The target is a bacterial type II toxin-antitoxin system RelE/ParE family toxin.

Target sequence: MKVTLHPAAEQDVHEAAAFYEREGSPIVAARFVAEFKRLAALLLEHPDIGSPRSNGQRGFAMSVFPYTVVYRVIADEVRILVVKHDSKRPGFGGRRA

Starting nanobody, numbered sequentially along the chain: QVQLQESGGGLVQPGGSLRLSCAASGFTVGDAIMSWVRQAPGEGREWVSVIYHNTDSTYYVDSVKGRFTIARDNVKNTLYLLMDSLKSDDTAVYYCAKLPFYGLEGGGTYWGQGTQVTVSS

All structures and binding effects described here are computed rather than measured, so however plausible, they remain predictions.

## Round 1: Gly103Met

Gly103Met adds a long side chain in the binder's CDR3, where the glycine only grazes target Lys88. Predicted binding is far weaker, and the starting design remains the template, the running best on which each variant is built. The variant has no reliable pose. With its present neighbors, the loop may need glycine's small size or flexibility.

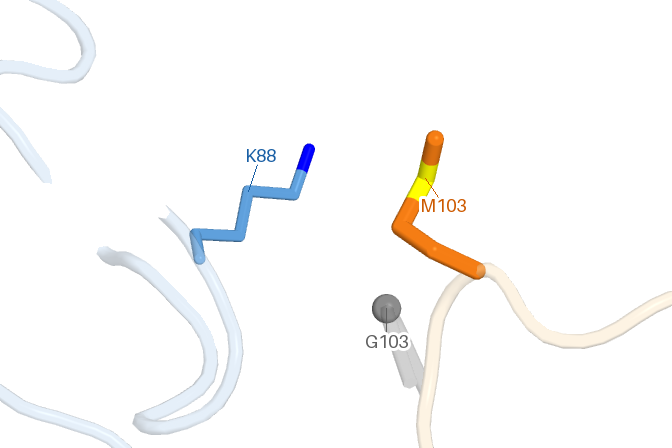
Gly103Met beside target Lys88, with the old side chain in gray, the new one in orange and target residues in blue. Throughout, dashed lines are the polar contacts of just the one model drawn; some don't hold up in repeat predictions, and the text doesn't count them.

## Round 2: Tyr102Val

Tyr102Val replaces a CDR3 tyrosine that lies against target Glu15, Ala16, Phe19, Tyr20 and Tyr67. Its side chain hydrogen-bonds to Glu15, and its backbone to Tyr20 and Tyr67. The variant ranks far worse than the template and is dropped. It cannot be placed with confidence, but a short, branched valine probably neither fills the ring's space nor makes up for its hydroxyl.

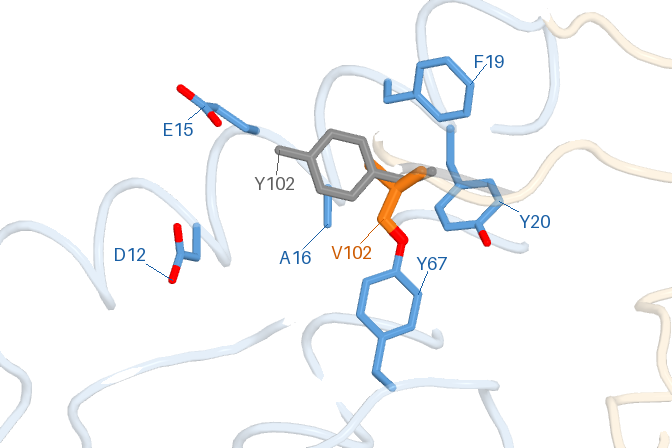
Tyr102Val among target Glu15, Ala16, Phe19, Tyr20 and Tyr67.

## Round 3: Thr55Gln and Tyr102Ile

Thr55Gln alters a CDR2 residue with no consistent target contact, while Tyr102Ile replaces the same well-connected tyrosine. The pair comes out far behind in the prediction, and neither is kept. No dependable pose emerges. Losing the ring is the likelier cause, given the valine result, although the swaps are not tested separately.

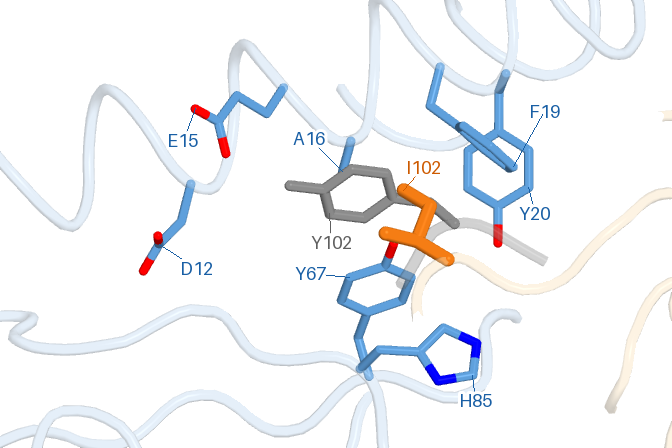
Tyr102Ile with target Glu15, Phe19, Tyr20, Tyr67 and His85.

## Round 4: Pro100Leu and Gly103Tyr

Pro100Leu removes a CDR3 proline resting on target Phe19 and Glu23, and Gly103Tyr enlarges the glycine near target Lys88. Together they are predicted to impair binding severely, so the template stands. The binding geometry is uncertain. Freeing the proline's backbone or crowding the glycine's position could each distort the loop.

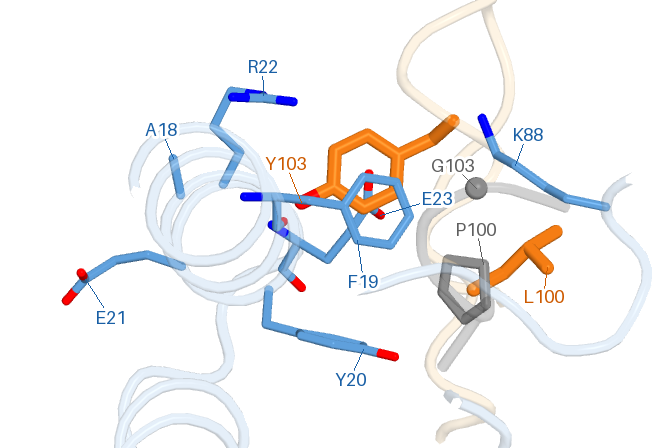
Pro100Leu and Gly103Tyr, laid onto the template's pose, near target Phe19, Glu23 and Lys88.

## Round 5: Tyr102Met

Tyr102Met puts a flexible, nonpolar chain in place of the ring that sits between the target's Glu15 helix and Tyr67. This variant is predicted to bind much more weakly and is set aside. It too lacks a trustworthy pose. Taken with valine and isoleucine, methionine suggests that hydrophobicity alone cannot replace a flat ring with a polar group.

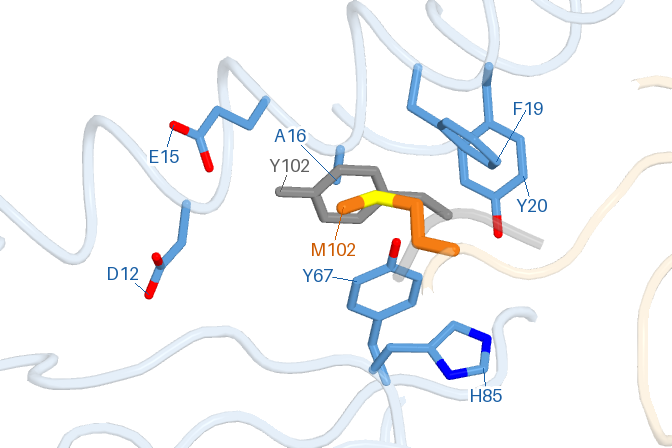
Tyr102Met surrounded by target Glu15, Ala16, Phe19, Tyr20 and Tyr67.

## Round 6: Leu104Asn

Leu104Asn exchanges a CDR3 leucine packed against target His85 for a small amide. It ranks better and becomes the template.

Asn104 only brushes His85. Elsewhere, binder Trp47 gains packing with target Ile27 and binder Phe101 with target Phe65, while binder Val50 loses target Val28 and binder His53 loses target Pro66. Asparagine's own contacts do not explain the gain, which may come from the interface settling differently.

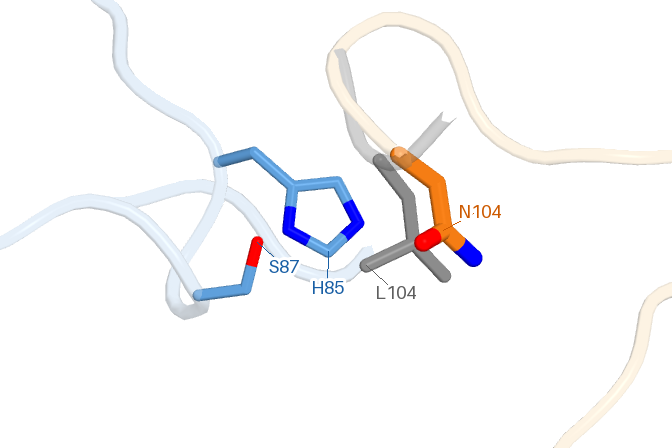
Leu104Asn next to target His85 and Ser87.

## Round 7: Phe101Leu and Gly103Met

Phe101Leu trims a CDR3 residue lying on target Phe65 and Pro66. Gly103Met replaces the glycine, which now skims target His85 and Ser87. Predicted binding is stronger, and both swaps enter the template.

Leu101 keeps the Pro66 contact and makes a backbone hydrogen bond to target Tyr20, while Met103 settles against target Phe19. Binder Tyr102 gives up its hydrogen bond and packing with target Glu15 and meets Pro66. The loop seems to rearrange, offering methionine an aromatic surface. Since Gly103Met alone ranks far worse in round 1, its fit probably depends on Leu101, Asn104 or both, and neither of this round's swaps can take sole credit.

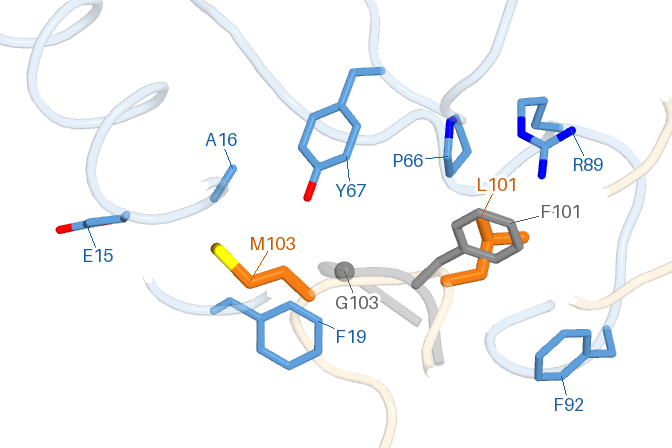
Phe101Leu and Gly103Met with target Glu15, Ala16, Phe19, Pro66 and Tyr67.

## Round 8: Asn54Pro

Asn54Pro changes a CDR2 residue that makes no lasting contact with the target. The prediction puts it far behind the template, so Asn54 stays. There is no reliable pose to inspect. Proline restricts the backbone and removes an amide hydrogen, which may deform the loop that presents binder Tyr52 and Ser57.

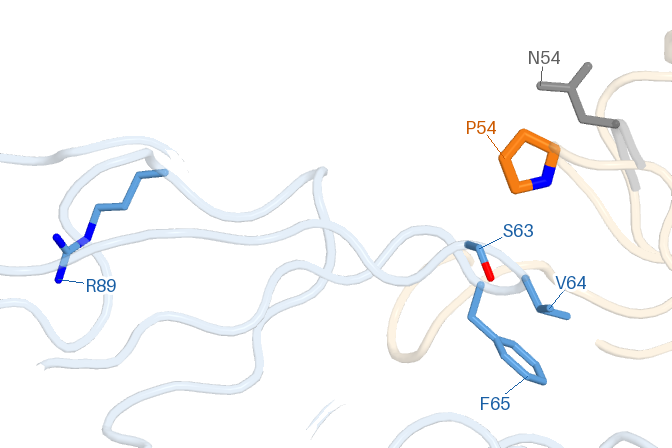
Asn54Pro near target Ser63, Val64, Phe65 and Arg89.

## Round 9: Tyr102His

Tyr102His substitutes a smaller ring for the tyrosine, now resting on target Pro66. Predicted binding is essentially unchanged, and the template keeps tyrosine.

His102 contacts target Pro66, Tyr67 and His85. Binder His53, Leu99 and Asn104 pick up target Phe65, Gly24 and His85, respectively, while binder Val50 loses target Ile27. A polar aromatic ring appears sufficient here. The nonaromatic swaps belong to an earlier template, however, so the comparison with them is indirect.

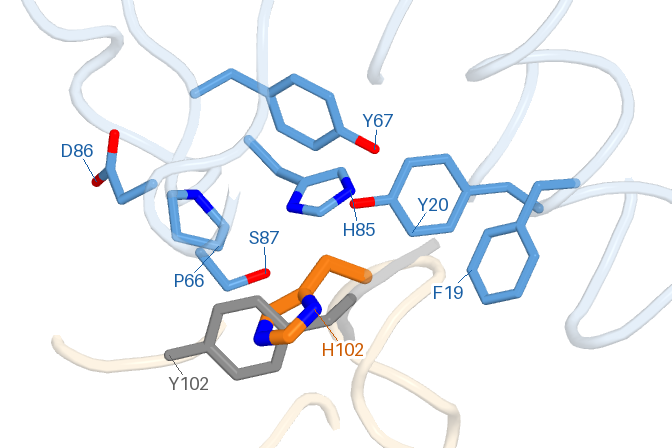
Tyr102His among target Phe19, Tyr20, Pro66, Tyr67 and His85.

## Round 10: Val50Gln

Val50Gln lengthens a CDR2 side chain that leans on target Ile27 and makes it polar. The swap is predicted to impair binding and is not kept. Gln50 still touches Ile27 and adds a hydrogen bond to target Ser25. That bond may not repay the cost of stripping water from an amide beside a nonpolar patch.

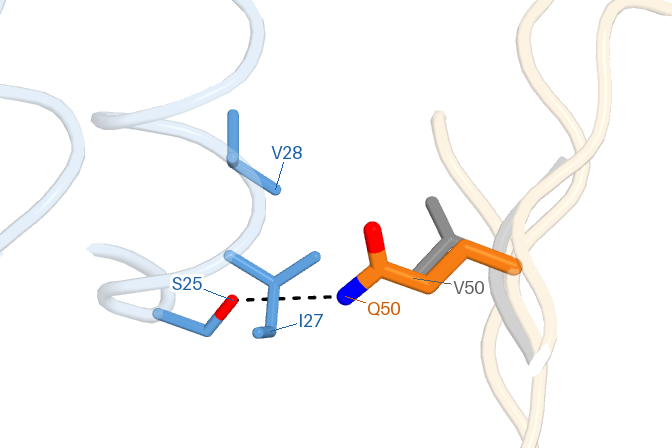
Val50Gln facing target Ser25, Ile27 and Val28.

## Round 11: Ser57Arg and Leu101Asp

Ser57Arg replaces the CDR2 serine that hydrogen-bonds to target Arg31. Leu101Asp replaces the leucine that sits on target Pro66 and bonds through its backbone to target Tyr20. The variant ranks far worse, leaving the template as it is. Its pose is unresolved. Arginine could repel Arg31, and aspartate would bring a charge against nonpolar Pro66, so either or both may be responsible.

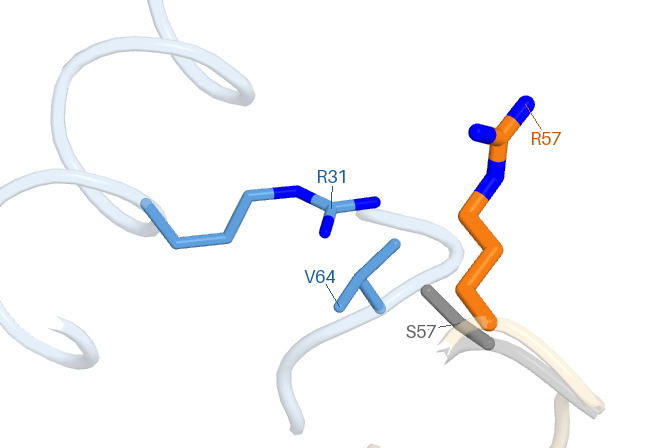
Ser57Arg beside target Arg31 and Val64.

## Round 12: Tyr59Leu

Tyr59Leu removes a CDR2 ring that lies against target Ile27. Predicted binding is much weaker, and Tyr59 is retained. The variant finds no convincing placement. A broad aromatic face may cover the isoleucine in a way that leucine's shorter, branched chain cannot.

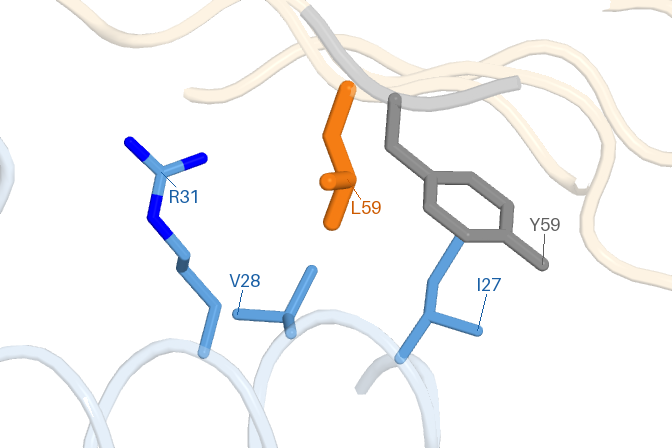
Tyr59Leu with target Ile27, Val28 and Arg31.

## Round 13: Pro100Tyr

Pro100Tyr puts a large aromatic group where the CDR3 proline meets target Phe19, Glu23 and Gly24. It comes out far behind in the prediction and is discarded. No pose is well supported. This time position 100 changes alone, which suggests that proline's compact shape or fixed backbone matters, consistent with round 4.

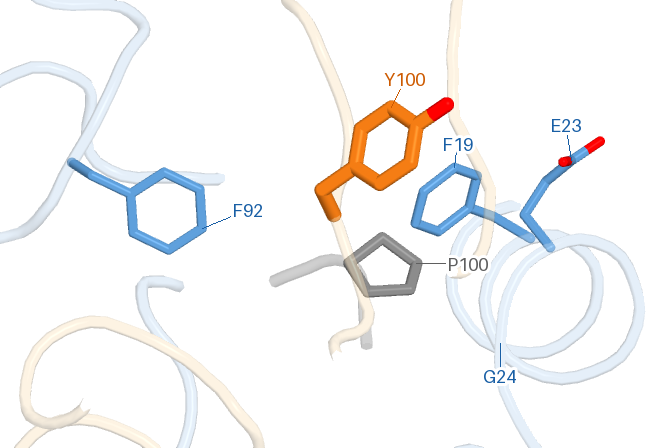
Pro100Tyr, laid onto the template's pose, with target Phe19, Glu23, Gly24 and Phe92.

## Round 14: Gly108His

Gly108His adds a ring to a CDR3 position in marginal contact with target Glu23. The variant ranks about level with the template, which keeps glycine. His108 makes the same faint contact, so this position probably has spare room but offers a side chain little to hold.

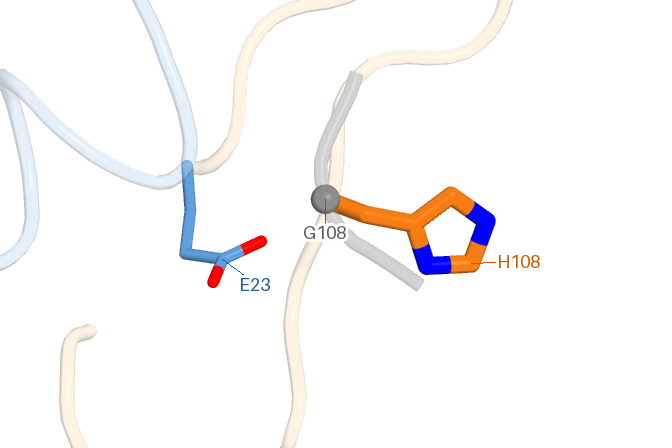
Gly108His near target Glu23.

## Round 15: His53Ala

His53Ala shortens a CDR2 residue that hydrogen-bonds to the backbone of target Val64 in the starting design but only grazes that residue in the template. The swap is predicted to improve binding and is carried forward.

Ala53 touches Val64 just as lightly. The new contacts lie in CDR3, where binder Tyr102 packs against target Tyr67 and the backbone of binder Met103 hydrogen-bonds to it. Removing a bulky, little-used side chain may let that loop seat more closely.

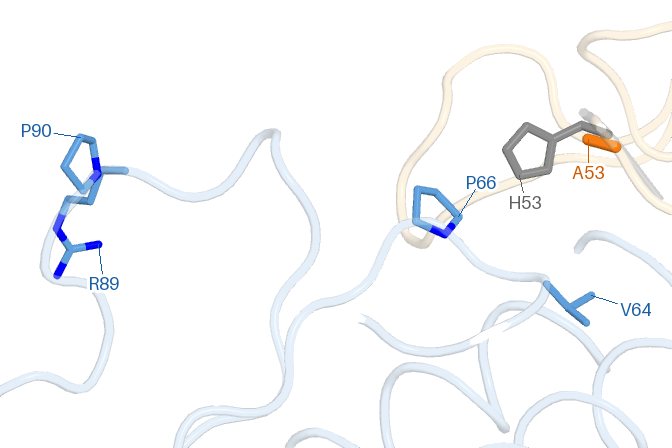
His53Ala with target Val64, Pro66, Arg89 and Pro90.

## Round 16: Leu101Thr

Leu101Thr places a smaller, more polar residue where leucine contacts target Pro66 and makes a backbone hydrogen bond to target Tyr20. The variant is predicted to bind more weakly, so Leu101 stays. Threonine preserves both interactions, and the contacts alone do not explain the loss. Leucine may simply cover the proline ring better.

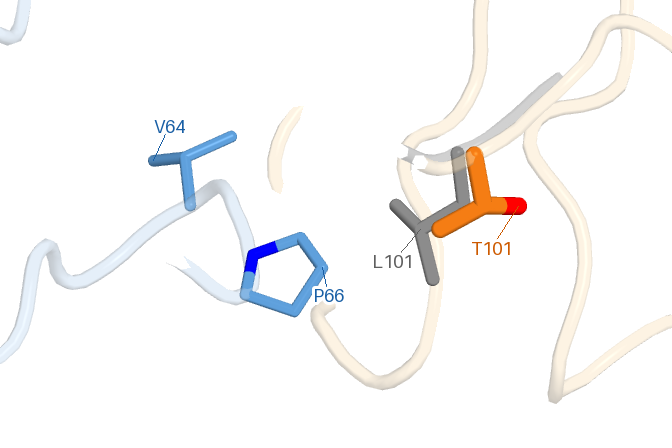
Leu101Thr next to target Val64 and Pro66.

## Round 17: Thr109Ser

Thr109Ser removes a methyl group from a CDR3 residue whose side chain and backbone both hydrogen-bond to the backbone of target Glu23. Predicted binding hardly changes, and threonine remains. Ser109 keeps the side-chain bond but not the one between backbones, suggesting that the hydroxyl is enough and the methyl adds little.

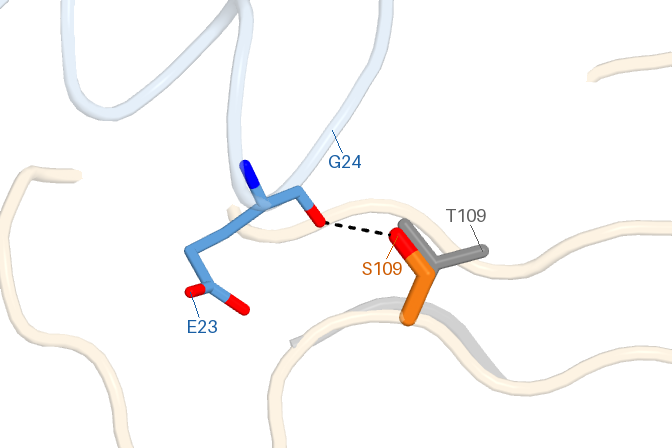
Thr109Ser beside target Glu23 and Gly24.

## The final design

The best design overall is the template from round 15, carrying His53Ala, Phe101Leu, Gly103Met and Leu104Asn. It ranks far better than the start, and its interface is predicted with confidence.

Final sequence: QVQLQESGGGLVQPGGSLRLSCAASGFTVGDAIMSWVRQAPGEGREWVSVIYANTDSTYYVDSVKGRFTIARDNVKNTLYLLMDSLKSDDTAVYYCAKLPLYMNEGGGTYWGQGTQVTVSS

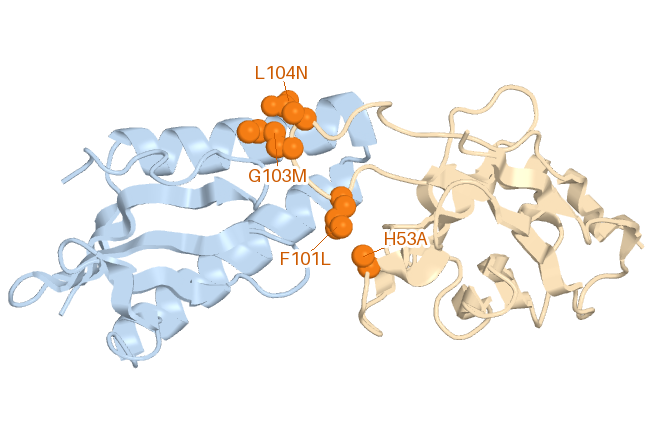
The whole final complex, with the target in pale blue, the binder in pale orange and the side chains that differ from the start as orange spheres.

## What this target wants from a binder

The predictions favor a CDR3 that bridges the target's Glu15 to Gly24 helix and the surface formed by its Pro66, Tyr67 and His85. On the binder, that means a compact proline at 100 against the helix, a nonpolar leucine at 101 on target Pro66, and a polar aromatic ring, tyrosine or histidine, at 102. Binder Met103 covers target Glu15, Ala16 and Phe19 while its backbone bonds to target Tyr67 and His85, but it comes out ahead only in the company of Leu101 and Asn104. A small hydroxyl side chain at binder position 109 reaches the backbone of target Glu23, and position 108 accepts glycine or histidine.

Around target Ile27 and Val28, the favored design offers nonpolar and aromatic surface from binder Ile33, Trp47, Val50, Tyr52 and Tyr59, of which only Val50 and Tyr59 are tested by swaps. Binder Ser57 supplies a neutral hydrogen-bond partner for target Arg31, and alanine is preferred to histidine at binder position 53.

The predictions disfavor proline at binder position 54, leucine at 59, bulk at 100, polar replacements at 50 and 101, and, at least in the starting loop, nonaromatic residues at 102 or large ones at 103. Charges at 57 and 101 are also disfavored, though they are only tested together.